Mutations in a nanobody designed against a molybdopterin synthase subunit

Target, the molybdopterin synthase sulfur carrier subunit from Planctomycetota: MEVQVRLFAGFREGRFNRRAVEVPDGSCLGDLFEQLDLPKGRATIRMVNGRHAELDCPLAADDVVAIFPAIAGG

Starting nanobody, numbered sequentially rather than by an antibody scheme: QVQLVESGGGLVQAGGSLRLSCAASGSISDDDLMGWYRQAPGKQRELVAAIITRGIISYADSVKGRFTLSRDNAKNTVYLQMNSLKPEDTAVYYCNVESDETYWGQGTQVTVSS

Backbone model:
Amino acid sequence: MEVQVRLFAGFREGRFNRRAVEVPDGSCLGDLFEQLDLPKGRATIRMVNGRHAELDCPLAADDVVAIFPAIAGG
Amino acid sequence: QVQLVESGGGLVQAGGSLRLSCAASGSISDDDLMGWYRQAPGKQRELVAAIITRGIISYADSVKGRFTLSRDNAKNTVYLQMNSLKPEDTAVYYCNVESDETYWGQGTQVTVSS
Repeated sequence: MEVQVRLFAGFREGRFNRRAVEVPDGSCLGDLFEQLDLPKGRATIRMVNGRHAELDCPLAADDVVAIFPAIAGG
Repeated sequence: QVQLVESGGGLVQAGGSLRLSCAASGSISDDDLMGWYRQAPGKQRELVAAIITRGIISYADSVKGRFTLSRDNAKNTVYLQMNSLKPEDTAVYYCNVESDETYWGQGTQVTVSS
């Protein structure tokens, strides 16, 4: 299945700004983070379909995922 | 290139209100991230509120229900309405735009007296 991923700030480095990402059916947000090698710490804001989500959030086809910093280095 | 113009900071008593504005110029898409971070003395610059597209808004827990972020796409401007202000809200507030690159405003001081 495909999910729509938007990365912001330093999360873009070595990756992308926006991409449809293929994940196995039944994947959760944490599986997407592992596939993209994204940091999982408290300094990361995770949004799925306009709502804050934890790493155990199940994903569905065409979900919109946005990842940006909660703590900025200025 | 994006230029940011911030306004609306100042000194206010606890329980009061302020409205911050940040006008962005240059190449900005309606789905680029715009928002506000703040930095208090001795703390890191932390998210206050951010908007990516219509209906995708993130607020820090400490400001939910008191602050409202809105975006005027015709003017490429975001507004942060800050109500029920507390001394703990005292900080420099920075406008942030995440387009193809990261942009920061110069910062505007908000001081909330008890």

The target site comprised a hydrophobic strand surface (Phe8, Ile45, Met47, Phe68), nearby arginines (Arg6, Arg12, Arg18) and the C-terminal tail. The binder's CDRs met the strands and arginines, while its framework held the tail. All structures and binding effects were computed, and no binder was made or assayed. Each mutant was compared with the parent sequence, the best design up to that point.

1. S58R/Y59Q changed CDR2, where Ser58 touched target Met47 and Phe68 and hydrogen-bonded to His52, which Tyr59 grazed. The predicted verdict was reduced binding. Arg58 lay against target Ile45, His52 and Phe68 without the hydrogen bond, a possible cost that could not be separated from Y59Q.

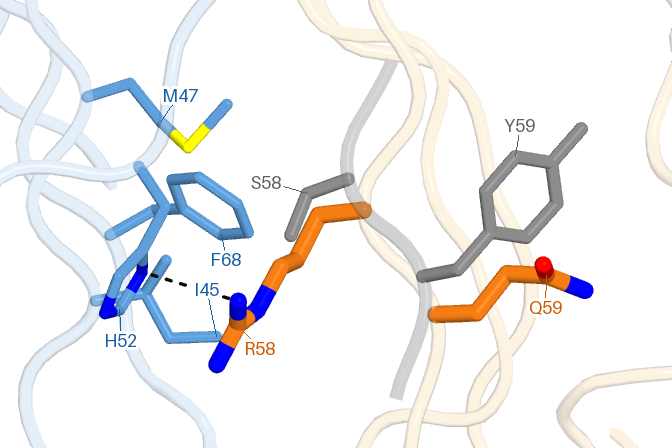
S58R/Y59Q with target Ile45, Met47, His52 and Phe68 (old side chains gray, new ones orange, target residues blue). Throughout, dashed lines are the polar contacts of just the one model drawn; a bond that most other predictions lack is treated as absent in the text.

2. I56H/E98G replaced Ile56 in CDR2, against target Gly50, and Glu98 in CDR3, which touched target Phe8 and Ala9 and hydrogen-bonded to the Ala9 backbone. Modelled binding worsened. His56 kept its contact, but Gly98 only grazed target Phe8 and Arg12, making the lost glutamate the likelier cause.

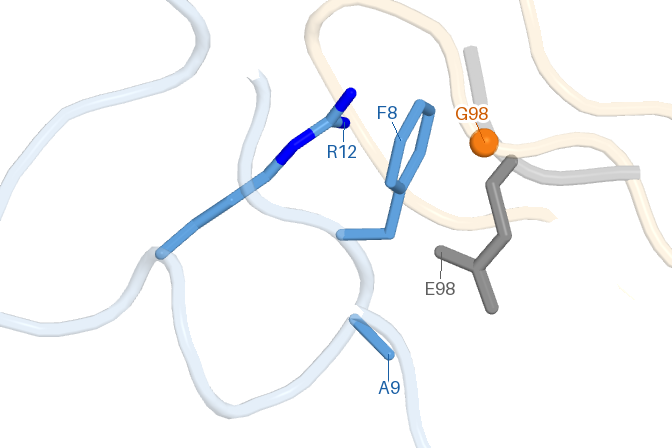
E98G with target Phe8, Ala9 and Arg12.

3. S58Q/E98Q altered the binder's hydrogen-bond partners for target His52 and Ala9. The mutant was predicted to bind more loosely. The pose shifted: Gln58 met target Ile45, Ala70 and Ile71, and Gln98 kept its bond, but binder Tyr37 lost its hold on the tail and Asp31 its salt bridge to target Arg18. These losses may have been responsible.

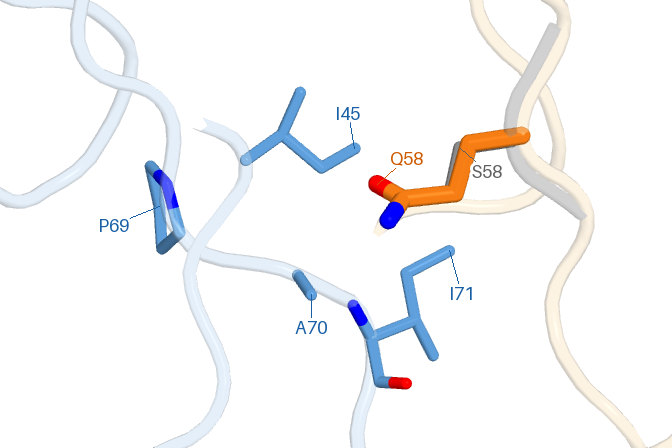
S58Q, with the old binder laid onto the new pose, beside target Ile45, Pro69, Ala70 and Ile71.

4. A50P changed a CDR2 residue resting on target Phe68. With proline in place, computed binding was weaker. Pro50 still met Phe68, but binder Arg45, Ile52 and Ser58 each lost packing, perhaps because proline distorted the supporting strand.

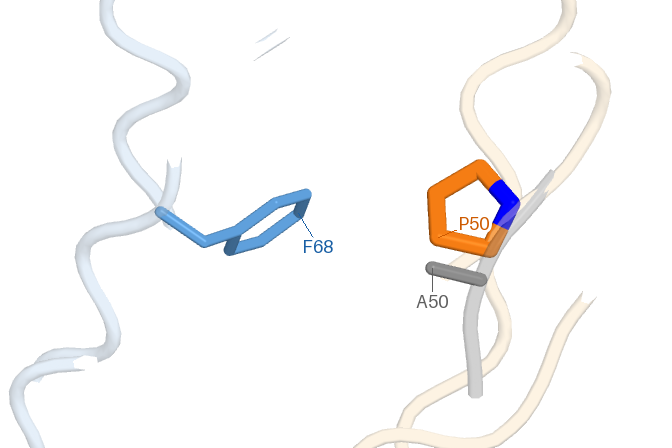
A50P with target Phe68.

5. E98D/D100G shortened Glu98, beside target Phe8 and Ala9, and removed the Asp100 side chain, near target Arg12 and Asn17. Predicted affinity improved, and both mutations were carried forward. Asp98 kept the Ala9 bond and added a salt bridge to Arg12, while Gly100 took over the backbone bond to Arg12 from binder Ser99. The shorter acid probably placed its charge better.

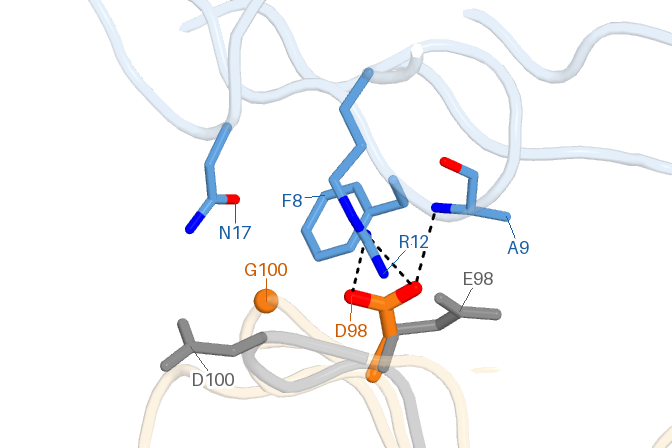
E98D/D100G with target Phe8, Ala9, Arg12 and Asn17.

6. A50Y enlarged an alanine that now only brushed target Phe68. The computed verdict was greatly reduced binding. Tyr50 lay on Phe68, but binder Ile52 and Ser58 lost their contacts with that ring, suggesting that tyrosine crowded out its neighbours.

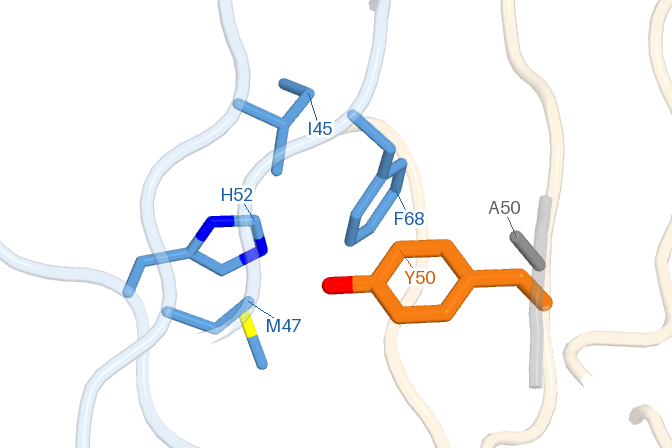
A50Y with target Ile45, Met47, His52 and Phe68.

7. L33I exchanged the CDR1 leucine against target Phe8 and Phe68 for its isomer. Predicted binding worsened sharply. Ile33 touched both rings, although binder Ser58 lost Phe68. Branching nearer the backbone may have fitted poorly, but the contacts did not explain so large an effect.

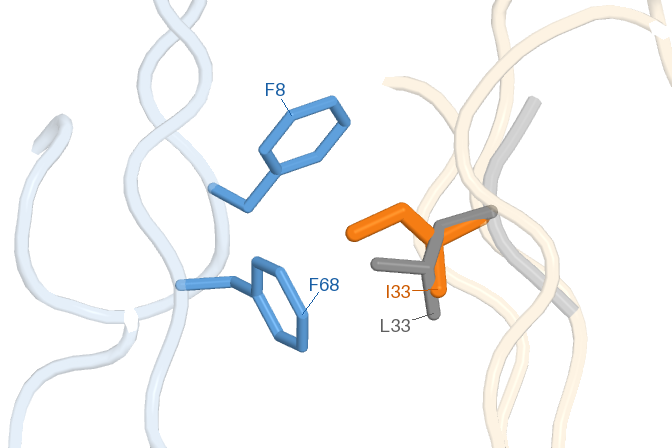
L33I with target Phe8 and Phe68.

8. I56G removed the CDR2 side chain lying on target Gly50. The mutant was predicted to bind more tightly and became the parent sequence. Gly56 only skimmed target Met47 and Gly50, while binder Asp32 gained salt bridges to target Arg6 and Arg18. Less bulk or a freer backbone may have let CDR1 settle against these arginines.

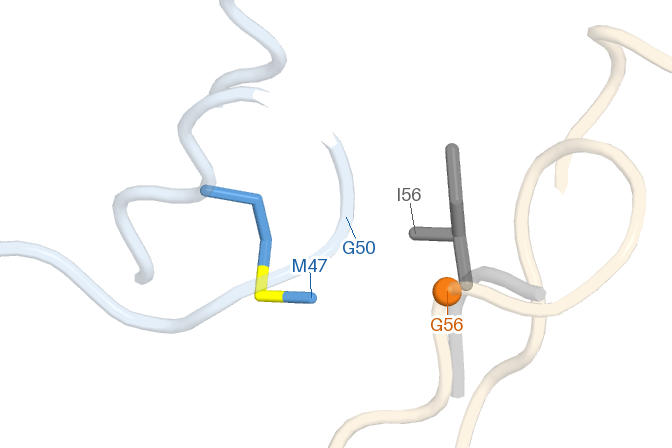
I56G with target Met47 and Gly50.

9. L33F/T102D replaced Leu33, on the target's two phenylalanines, and CDR3 Thr102, which hydrogen-bonded to target Arg12. With both in place, modelled binding was weaker. Asp102 scarcely reached Arg12. Phe33 touched both rings, but binder Ala50 lost target Phe68 and Ile52 lost Phe8, consistent with crowding.

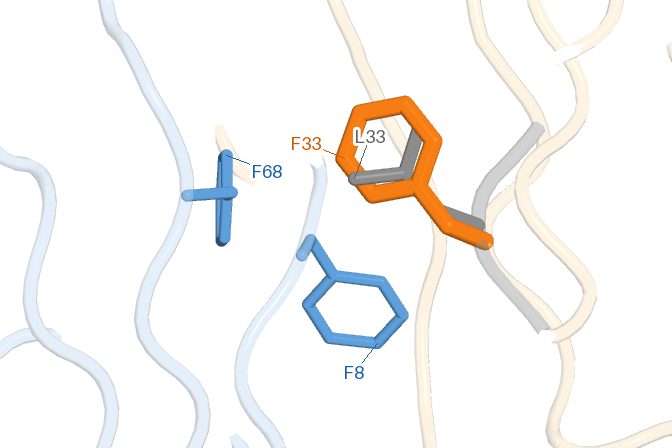
L33F with target Phe8 and Phe68.

10. S58Q/E101Q changed Ser58, which bonded to target His52 and touched Phe68, and CDR3 Glu101, at the edge of target Arg12. Predicted affinity was about the same, and the parent sequence was retained. Gln101 stayed peripheral, while Gln58 lay on target Ile45, Met47 and Phe68, the added packing perhaps offsetting the lost bond.

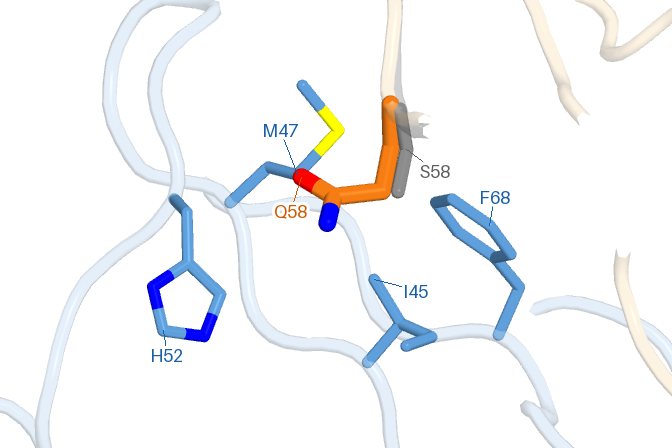
S58Q with target Ile45, Met47, His52 and Phe68.

11. T102Q replaced the threonine bonded to target Arg12. The predicted verdict was essentially unchanged binding, and the mutation was not kept. Gln102 rested on target Ala9 instead, suggesting that the hydrogen bond was replaceable.

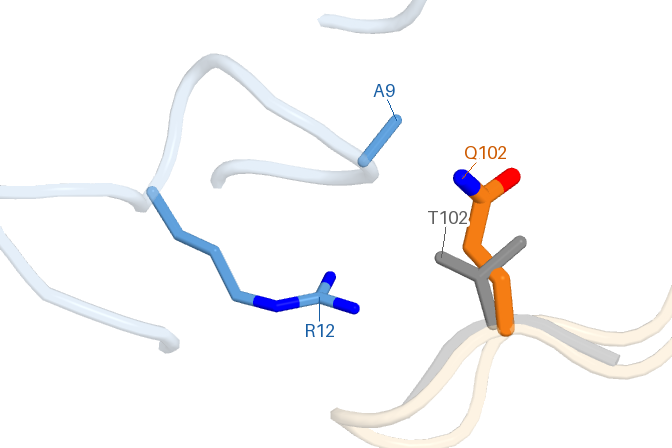
T102Q with target Ala9 and Arg12.

12. D98E lengthened the acid that touched target Phe8, bonded to Ala9 and paired with Arg12. Computed binding worsened. Glu98 kept Phe8 and Ala9 but not the salt bridge; binder Asp32 also lost its salt bridges, and Thr102 its hydrogen bond. This single reversion isolated a preference for aspartate, probably a matter of length, since the charge was unchanged.

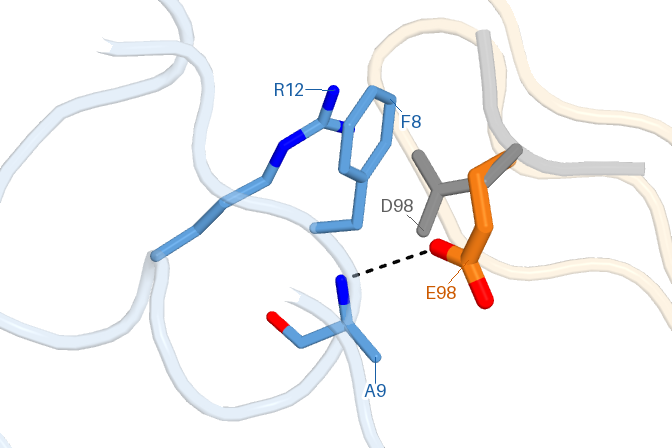
D98E with target Phe8, Ala9 and Arg12.

13. S58Y/S99T replaced Ser58, against target His52 and Phe68, and CDR3 Ser99, which grazed target Arg6. The mutant was predicted to bind more tightly, and both mutations were kept. Tyr58 covered target Ile45, Met47, His52 and Phe68, although binder Leu47 lost Ile45, and Thr99 made a backbone hydrogen bond to Arg6. An aromatic ring plausibly suited this largely hydrophobic patch, but either mutation could have supplied the gain.

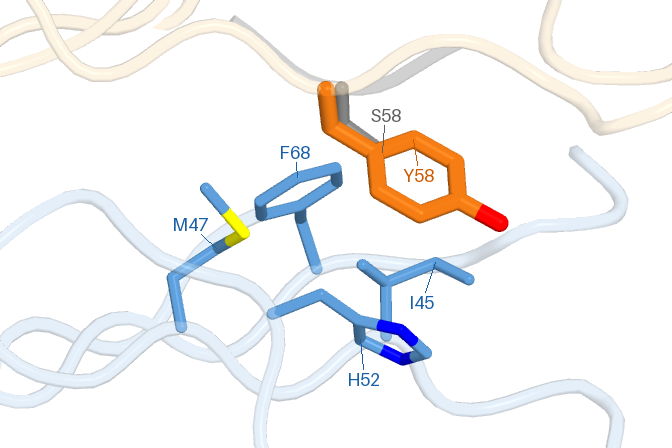
S58Y with target Ile45, Met47, His52 and Phe68.

14. L33H/T102R changed the leucine on target Phe8 and Phe68 and the threonine bonded to target Arg12. With this pair in place, predicted binding was far weaker. His33 still met both rings, and Arg102 lay on target Ala9. Burying a polar histidine was a likely cost, though added positive charge near Arg12 may have contributed.

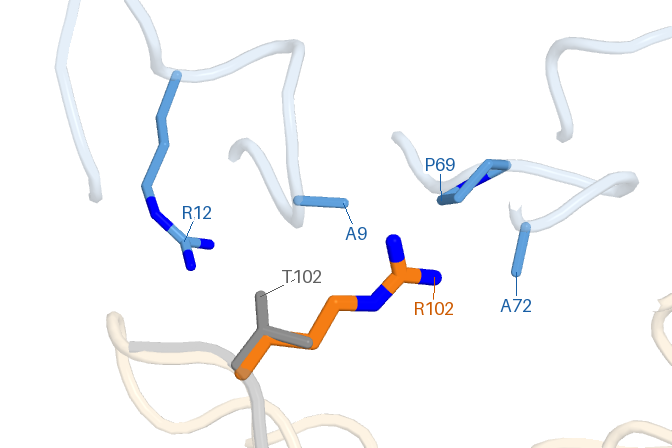
T102R with target Ala9, Arg12, Pro69 and Ala72.

15. D31W/G100Q replaced CDR1 Asp31, which had salt bridges to target Arg6 and Arg18 and a backbone bond to Arg6, and Gly100, backbone-bonded to target Arg12. Modelled affinity declined. Gln100 kept its bond, but Trp31 made no lasting contact and binder Thr99 lost its bond to Arg6. Removing the acid probably mattered most.

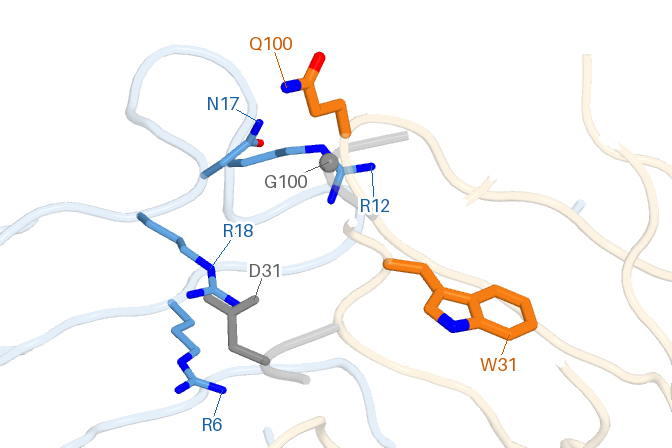
D31W/G100Q with target Arg6, Arg12, Asn17 and Arg18.

16. G100D/T102E put acids at two CDR3 positions hydrogen-bonded to target Arg12. The computed verdict was little change in binding, and the parent sequence stood. Asp100 only brushed target Arg6, Arg12 and Asn17, and Glu102 rested on Ala9. Neither formed a salt bridge, suggesting that nearby negative charge was not enough for a gain.

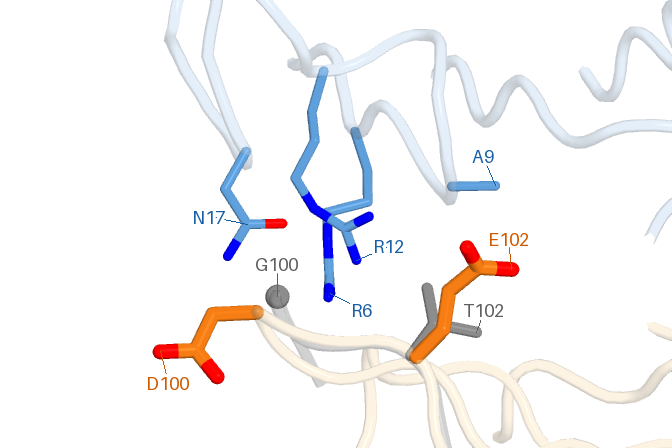
G100D/T102E with target Arg6, Ala9, Arg12 and Asn17.

The best design carried I56G/S58Y/E98D/S99T/D100G. Its interface was modelled with confidence, and it was predicted to bind far better than the starting nanobody.

Final sequence: QVQLVESGGGLVQAGGSLRLSCAASGSISDDDLMGWYRQAPGKQRELVAAIITRGGIYYADSVKGRFTLSRDNAKNTVYLQMNSLKPEDTAVYYCNVDTGETYWGQGTQVTVSS

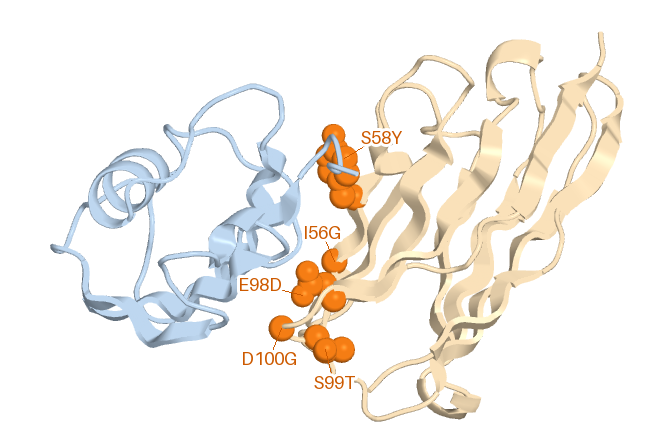
The final complex, with the target pale blue, the binder pale orange and side chains differing from the start as orange spheres.

The predictions favored a binder that fitted closely over target Phe8 and Phe68, using leucine at 33, a small alanine at 50 and Ile52. Tyrosine at 58, introduced together with Thr99, extended this cover, and glycine was preferred to isoleucine at 56. The target's arginines called for well-placed acids: binder Asp31 and Asp32 for Arg6 and Arg18, and the short Asp98 for Arg12. Framework residues Tyr37, Gln44, Arg45, Leu47 and Trp104 held the target's tail and were never varied, while binder positions 100 to 102 tolerated some polar replacements. The predictions argued against isoleucine at 33, proline or tyrosine at 50 and glutamate at 98. Less certainly, because the evidence came from double mutants, they also disfavored aromatic rings at 33, arginine at 58 and loss of the acid at 31 or 98.